# Fitting an antibody to a bacterial carrier domain

The target is a bacterial carrier domain-containing protein, possibly just one domain of it. Its binding site combines a largely hydrophobic helix with neighboring helices and loops that offer charged side chains and exposed backbone.

Target sequence: MEQKIIGIILHEVSELNEQLDHKVAIENGENAGLYGLTGVLDSLGLVTLIVAVEQAIEDELGLAISLADERAMSQKNSPFRTIGTLADYIVKVSQEEA

Starting antibody Fv: VH: QVQLQESGPGLVKPSETLSLTCTVSGGSISRGMEAWGWIRQPPGKGLEWIGSIIVKISTGYNPSLKSRVTISVDTSKNQFSLKMNSMTAADTAVYYCARLPLTGRGGFYPGSHSDFAYWGQGTLVTVSS VL: QSALTQPPSVSGAPGQRVAISCTGSSADIEEIDEVHWYQQLPRTAPKLLIYGNSNRPSGVPDRFSGSQSGTSASLVITGLQPEDEADYFCQSDPNFPIIKVFGTGTKVTVL

Co-folded model of the target and the binder:
């Protein structure tokens, strides 16, 4: 589950990178920065990625999850800082939907 | 040139529900990834974000207002609306609808996406018995 | 209530430079990014002045500039003019792109 989710995120980030002036460093794997002061993405970039990841999770895993909802907004530490924190959050949310 | 216009009652009784509508012209509310929001300003005070929606993607609310606020969209009328329950005198304010920036720092190739903010003129809502 | 902290007022003579700070609170807003600035002339709606920390929309004079570092952002007005007398608000998306937080507002007075 975790490794497959990381793979999905890496794929969607690599696709998004083709539209970015400053690319996400996907070679860093889970430690790659996404959003925030140390991240590459602005708000549009993050929302674009989230929509793509939500769709890919549904297509490949059959799970309908929402990543930009109240649960994400109430986290003390943003789940959107790195690929790793996003993957961890997706695992958490997918277990709550099961 | 996107234009926004608030409409709704200017006077609301305490405990009643406020309903405001924002009509958007010169652009589509469902065209892209744009944040459509409601902001209020009590007389002589600052701006308070009430909530925003990215159509068919996400809705967010100010945590202090969340229990009594709903934002909805009617794409066929190119409108989005605010419903706020249990109004009190403290809710007296000018209410604005706006398109708020979503593309902040850039990072996409030039000309791919660029949004500006647009605000309605605002409507005064007074809560009085 | 979460808000970005701004000085209540700043003033300057025509031609001078003024700066307005915008800082996150220590409790709820530790980092700020994608800081936007709005100018609100008396009895009017806010207008976008700066977006994404430092970008000027078309039609905004180059005497307005913005910057961001860590938990703080700044709006600078050089060559201050009488028409710059207004309220100025910063706005940021603290943790998520859908959540917006406005600054407390700064009144700029031209002497």
């Amino acid at each position: 589950m975790e490794q497959k989710i990381i793979g999905i995120i890496l794929h969607e980030v690599s696709e998004l990178n083709e539209q970015l002036d400053h690319k996400v460093a996907i070679e860093n794997g889970e430690n790659a920065g996404l959003y925030g002061l140390t991240g590459v993405l602005d708000s549009l970039g993050l929302v674009t990625l989230i929509v793509a990841v939500e769709q890919a999770i549904e297509d490949e895993l059959g799970l309908a999850i929402s990543l930009a909802d109240e649960r994400a907004m109430s986290q003390k530490n943003s789940p959107f800082r790195t690929i790793g924190t996003l993957a961890d959050y997706i695992v958490k949310v997918s277990q709550e939907e099961a | 040139q996107v234009q926004l216009q608030e409409s709704g009652p200017g006077l609301v009784k305490p405990s009643e529900t406020l309903s405001l509508t924002c009509t958007v012209s010169g652009g589509s509310i469902s065209r892209g990834m744009e944040a459509w929001g409601w902001i209020r300003q009590p007389p002589g005070k600052g701006l308070e974000w009430i909530g925003s929606i990215i159509v068919k993607i996400s809705t967010g609310y100010n945590p202090s207002l969340k229990s009594r606020v709903t934002i909805s969209v009617d794409t066929s009328k190119n409108q989005f609306s605010l419903k706020m329950n249990s109004m009190t005198a403290a809710d007296t304010a000018v209410y604005y609808c706006a398109r708020l920036p979503l593309t902040g720092r850039g990072g996409f190739y030039p000309g791919s996406h660029s949004d500006f903010a647009y605000w309605g003129q605002g409507t005064l809502v007074t809560v009085s018995s | 209530q979460s808000a970005l902290t701004q000085p209540p007022s700043v003033s300057g003579a025509p031609g001078q430079r003024v700066a307005i700070s915008c800082t996150g609170s220590s409790a709820d807003i530790e980092e700020i990014d994608e800081v936007h600035w709005y100018q609100q002339l008396p009895r009017t709606a806010p207008k976008l002045l700066i977006y994404g920390n430092s970008n000027r929309p078309s039609g905004v004079p180059d005497r307005f500039s913005g910057s961001q570092s860590g938990t703080s952002a700044s709006l600078v007005i050089t060559g201050l003019q009488p028409e710059d007398e207004a309220d100025y608000f910063c706005q940021s998306d603290p943790n998520f792109p859908i959540i917006k937080v406005f600054g407390t507002g700064t009144k700029v007075t031209v002497l």

All structures and binding outcomes here are computed, not measured. H: and L: mark the binder's heavy and light chains, each numbered sequentially, and target residues have no prefix. Each round modifies the incumbent, the best design so far.

## Round 1

Is a variant with H:Leu102Phe, H:Arg105Phe and L:Asn95Asp likely to gain or lose affinity?

It is predicted to lose affinity, so the starting design stays. There, H:Leu102 rests against Ser43 and Leu44, H:Arg105 hydrogen-bonds to the Gly39 and Leu41 backbone, and L:Asn95 grazes Tyr35, Ser78 and Phe80. A phenyl ring cannot supply arginine's hydrogen bonds, but the variant has no reliable pose to reveal the cause.

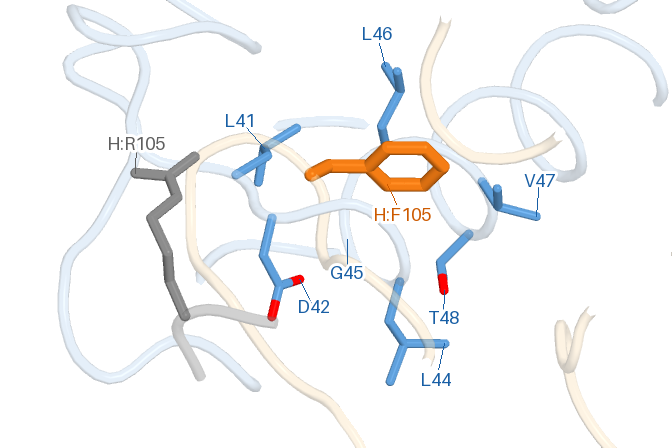
H:Arg105Phe overlaid on the earlier pose near Leu41 and Asp42, with the old side chain gray, the new one orange and target residues blue. The close-ups each come from a single predicted structure, whose polar contacts are dashed; the text goes by what most predictions agree on, which may be fewer bonds.

## Round 2

Do H:Ser58Lys and L:Pro97Gln make a better predicted binder?

No, a worse one, and both are dropped. H:Ser58 hydrogen-bonds to the Ala68 backbone, while L:Pro97 sits against Ser43, Leu46 and Val47. Longer polar side chains may fit these places poorly, though the variant cannot be positioned with confidence.

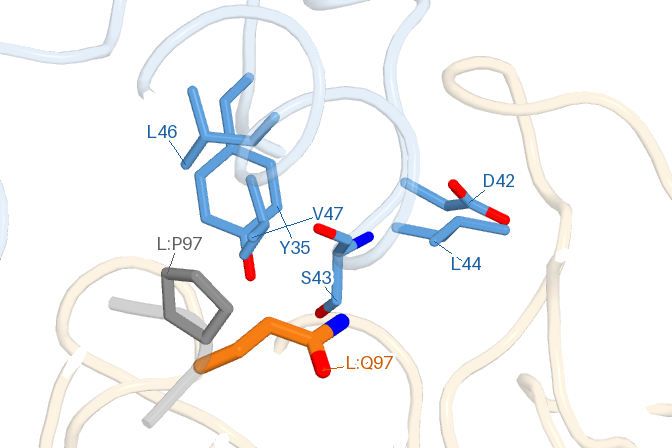
L:Pro97Gln overlaid on the earlier pose near Ser43, Leu46 and Val47.

## Round 3

Would ordering H:Gly106Asn, H:Gly107Leu and L:Ile99Phe give me a better binder?

Yes, it is predicted to be far better, and it becomes the incumbent. Where glycine only brushes Asp42, H:Asn106 contacts Leu20 and His22 and hydrogen-bonds to the backbone of Asp21, His22 and Val40. H:Leu107 trades a backbone bond with Asp21 for hydrophobic packing against Leu20 and Leu44. L:Phe99 keeps Met73 and adds Asp69 and Glu70. Any of the three may contribute.

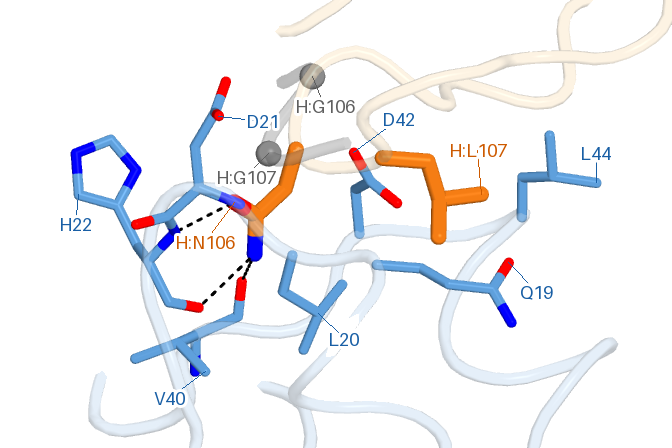
H:Gly106Asn and H:Gly107Leu with Leu20, Asp21, His22, Val40 and Leu44.

## Round 4

How does a variant with L:Asp93Trp and L:Pro97Tyr compare with the incumbent?

Its predicted affinity falls far short, and it is discarded. L:Trp93 loses aspartate's light contacts with Tyr35 and Ser43. L:Tyr97 meets Ala68 instead of Tyr35, Ser43, Leu46 and Val47. The pose shifts, and H:Thr103 loses backbone bonds to Ser43 and Leu44, suggesting that the original arrangement cannot accommodate both large rings.

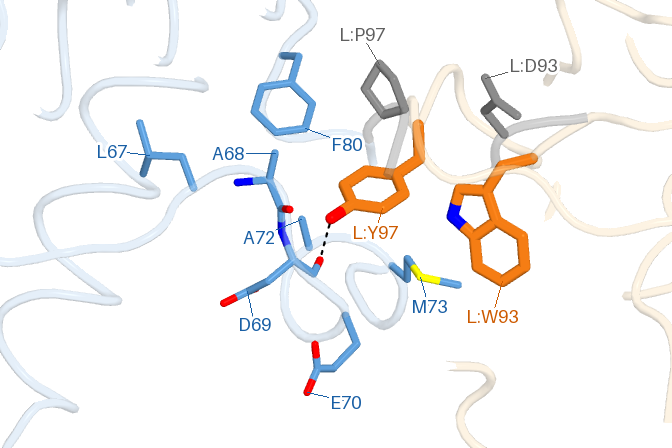
L:Pro97Tyr and L:Asp93Trp near Ala68 and Met73, with the old binder overlaid on the new pose.

## Round 5

Could H:Leu102Ile and L:Glu34Thr cost the binder some grip?

Yes, the predicted grip loosens greatly, so neither is kept. H:Leu102 lies against Ser43 and Leu44, and L:Glu34 hydrogen-bonds to Ser43's side chain and backbone. Threonine removes a negative charge near Asp42 but may be too short for those bonds. No dependable pose is available to check this.

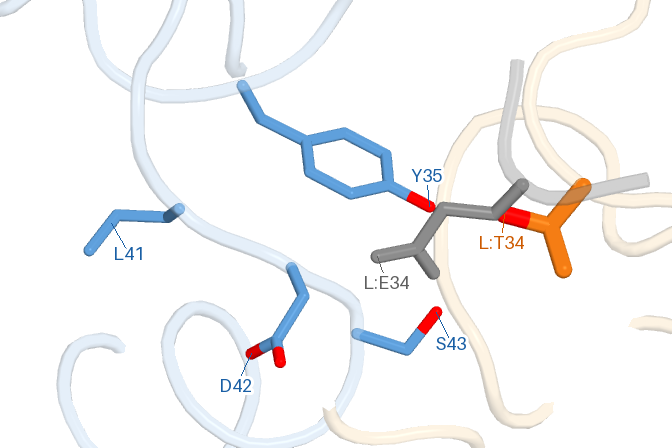
L:Glu34Thr with Tyr35, Asp42 and Ser43.

## Round 6

Is H:Phe108Arg likely to raise or lower affinity?

It is predicted to raise it, and is carried forward. Phenylalanine lies along Glu18 through Asp21. Arginine keeps the backbone bond with Gln19, adds hydrogen bonds to the Glu18 and Leu20 backbone, and forms a salt bridge with Asp21. This polar edge seems to suit a charged hydrogen-bond donor, despite nearby Lys23.

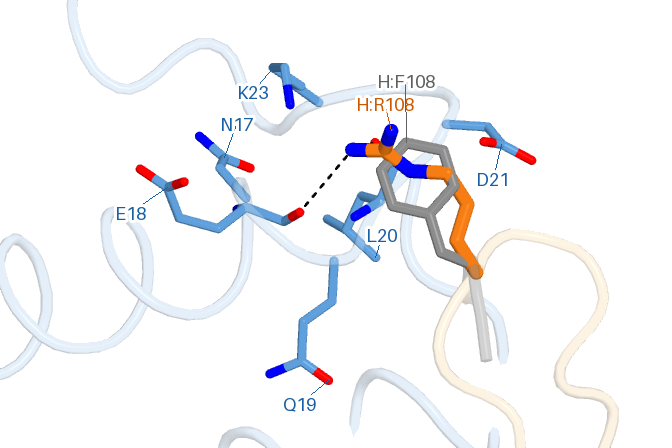
H:Phe108Arg with Glu18, Gln19, Leu20, Asp21 and Lys23.

## Round 7

Is the variant with L:Asp33Ile and L:Pro94Leu the better binder?

Yes, it is predicted better and takes over. L:Ile33 gives up a salt bridge with Arg81 but touches Gly36 as well as Tyr35, and L:Asp93 gains a hydrogen bond to Tyr35. L:Leu94 contacts Met73, as proline does. A better fit around Tyr35 or Met73 may outweigh the lost charge pair.

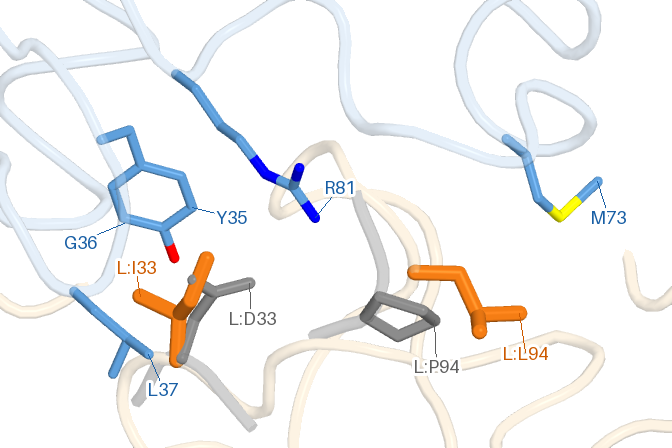
L:Asp33Ile and L:Pro94Leu with Tyr35, Gly36, Met73 and Arg81.

## Round 8

Would I get a better binder with H:Ile57Val, H:Thr103Val and L:Leu94Ile?

Yes, by prediction, and all three are kept. Their packing partners remain Val51, Asp42 and Met73, respectively. H:Val103 retains backbone hydrogen bonding to Ser43 and Leu44, though less of it to Ser43, and H:Arg108 gains packing against Asp21. These small differences do not clearly explain the gain.

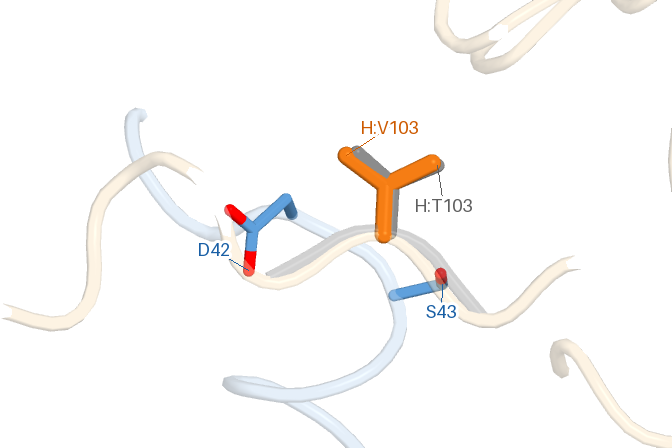
H:Thr103Val with Asp42 and Ser43.

## Round 9

How does H:Tyr109Arg compare with the incumbent in affinity?

It matches closely in the prediction, so the incumbent stays. Tyrosine touches and hydrogen-bonds to Gln19, whereas arginine finds no lasting partner. That contact apparently contributes little.

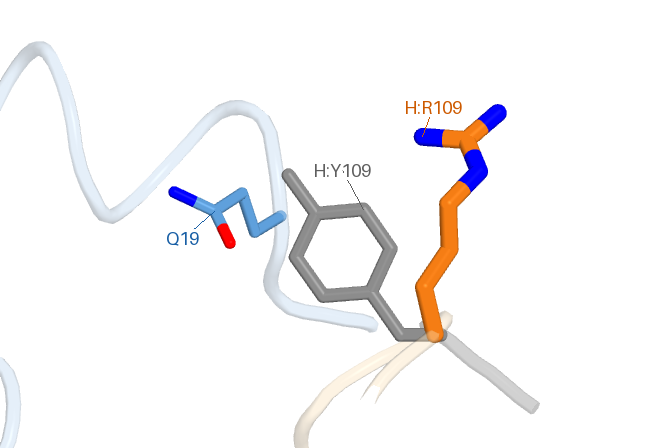
H:Tyr109Arg with Gln19.

## Round 10

Could L:Ile32Phe and L:Pro97Ile weaken the binder's hold?

Yes, the modelled hold weakens, and both are dropped. Neither L:Ile32 nor its replacement steadily touches the target. L:Ile97 keeps Val47 but loses Tyr35, Ser43 and Leu46, and H:Ser58 loses its bond to Ala68. Proline's compact ring may both fit this spot and shape the binder's loop.

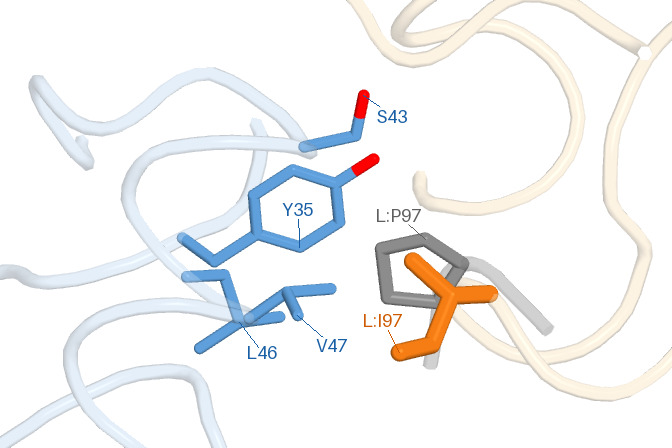
L:Pro97Ile with Tyr35, Ser43, Leu46 and Val47.

## Round 11

Is affinity likely to rise or fall with L:Asp93Tyr and L:Phe96Leu?

It is expected to fall, leaving the incumbent in place. L:Tyr93 loses aspartate's hydrogen bond to Tyr35. L:Leu96 stays among Leu46, Ile50, Ala68 and Phe80 but exchanges Val47 for Ala72. The missing bond or poorer filling of this hydrophobic patch could be responsible.

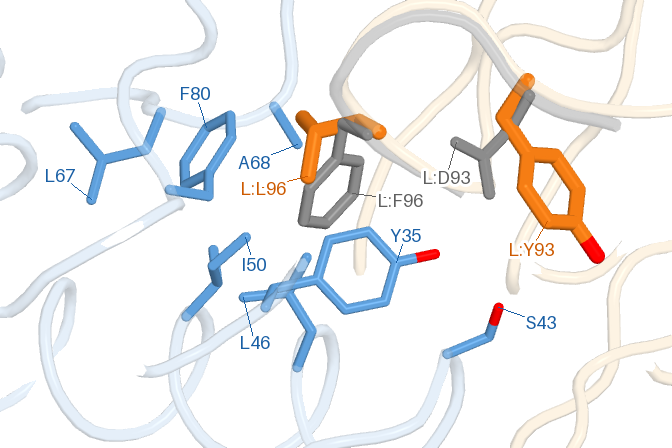
L:Phe96Leu and L:Asp93Tyr with Tyr35, Leu46, Ile50 and Phe80.

## Round 12

Are H:Ile54Leu, H:Tyr61Ile and L:Ile33Ala predicted to improve the binder?

No, it is predicted comparable, and none is adopted. H:Leu54 keeps Val47, H:Ile61 loses only a glancing contact with Met73, and L:Ala33 still meets Tyr35 and Gly36. Reaching those two residues seems to need little bulk.

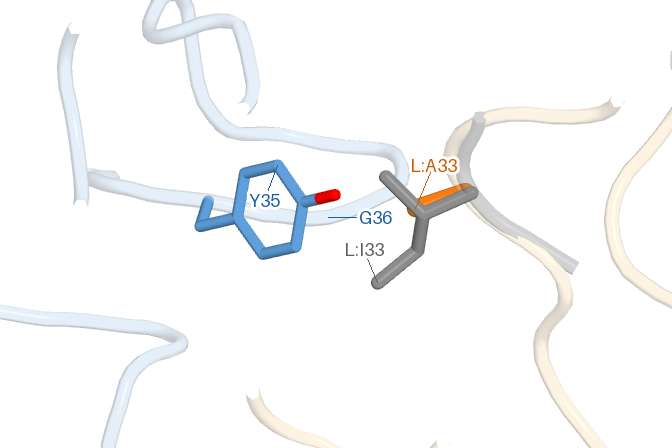
L:Ile33Ala with Tyr35 and Gly36.

## Round 13

Would ordering H:Leu102Ser with L:Ala27Arg improve on what I have?

No, the predicted binder is worse and is set aside. H:Leu102 by now only skims Ser43, Leu44 and Val47, and serine loses Val47. L:Arg27 loses alanine's faint contact with Lys76. The cost may be indirect, since packing also disappears elsewhere, including between L:Pro97 and Tyr35.

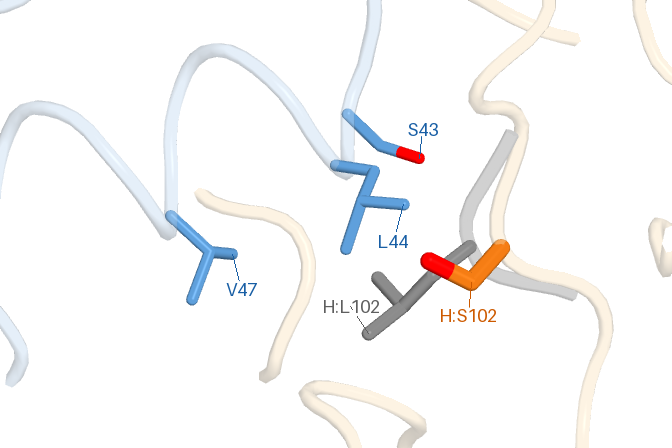
H:Leu102Ser with Ser43, Leu44 and Val47.

## Round 14

Where do H:Arg108Met and L:Phe99Leu leave affinity relative to the incumbent?

Computed affinity falls short, so the incumbent remains. Methionine preserves packing along Gln19 through Asp21 but cannot make arginine's hydrogen bond to the Glu18 backbone. L:Leu99 exchanges Ala68 for Ala72, and L:Asn95 loses its bond to the Met73 backbone. The result fits round 6, though either replacement could be responsible.

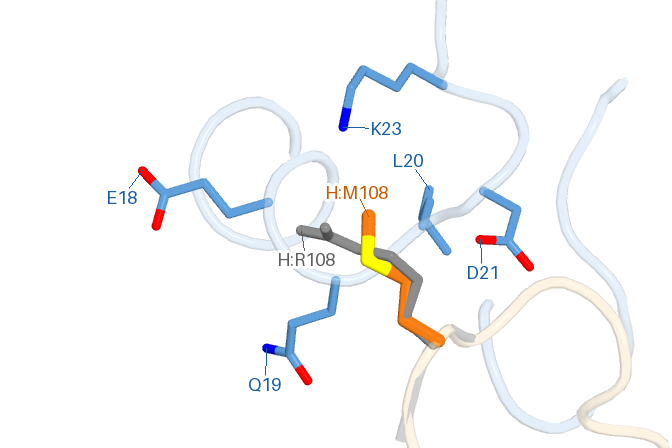
H:Arg108Met with Glu18, Gln19, Leu20 and Asp21.

## Round 15

Could H:Leu107Phe and L:Ile33Ser cost some grip?

No, the predicted grip stays about as before, and the incumbent is retained. H:Phe107 adds Leu16, Gln19 and Gly45 to leucine's partners, while L:Ser33 keeps Tyr35 but loses Gly36. Both replacements may be neutral, or their effects may cancel.

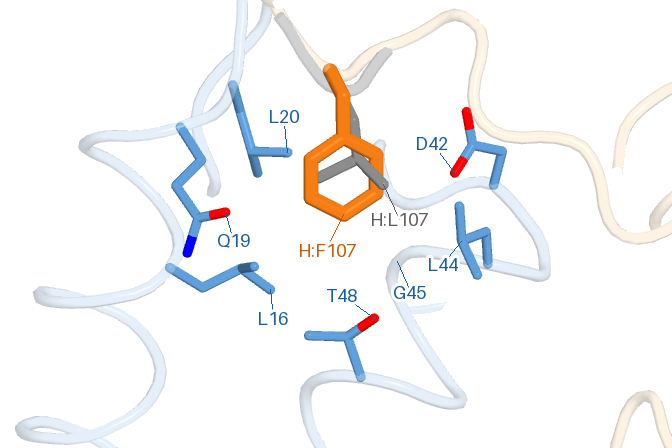
H:Leu107Phe with Leu16, Gln19, Leu20, Leu44 and Gly45.

## What does this target want from a binder?

The best design comes from round 8 and is predicted to bind far better than the start. It carries H:Ile57Val, H:Thr103Val, H:Gly106Asn, H:Gly107Leu, H:Phe108Arg, L:Asp33Ile, L:Pro94Ile and L:Ile99Phe.

Final sequence: VH: QVQLQESGPGLVKPSETLSLTCTVSGGSISRGMEAWGWIRQPPGKGLEWIGSIIVKVSTGYNPSLKSRVTISVDTSKNQFSLKMNSMTAADTAVYYCARLPLVGRNLRYPGSHSDFAYWGQGTLVTVSS VL: QSALTQPPSVSGAPGQRVAISCTGSSADIEEIIEVHWYQQLPRTAPKLLIYGNSNRPSGVPDRFSGSQSGTSASLVITGLQPEDEADYFCQSDINFPIFKVFGTGTKVTVL

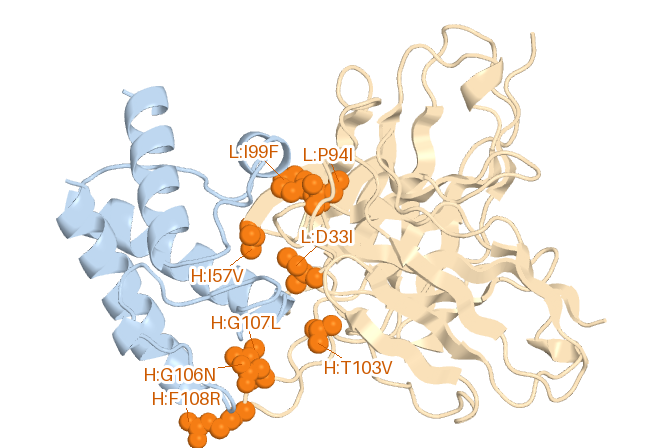
The final complex, with the target pale blue, the binder pale orange and side chains that differ from the start as orange spheres.

The predictions favor a heavy-chain loop that hydrogen-bonds to exposed target backbone through H:Asn106 and H:Arg108, with a hydrophobic residue such as H:Leu107 between them covering Leu20 and Leu44. Only H:Arg108's benefit is shown in isolation.

On the light chain, they favor compact L:Pro97 against the hydrophobic helix, aromatic L:Phe96 and L:Phe99 reaching toward Phe80 and Met73, and hydrogen bonds from L:Glu34 to Ser43 and L:Asp93 to Tyr35. Smaller uncharged residues appear acceptable in place of L:Ile33.

They argue against replacing L:Pro97 or H:Leu102, shortening L:Glu34, or exchanging L:Asp93 for a large ring, although each of these warnings rests on variants with more than one replacement.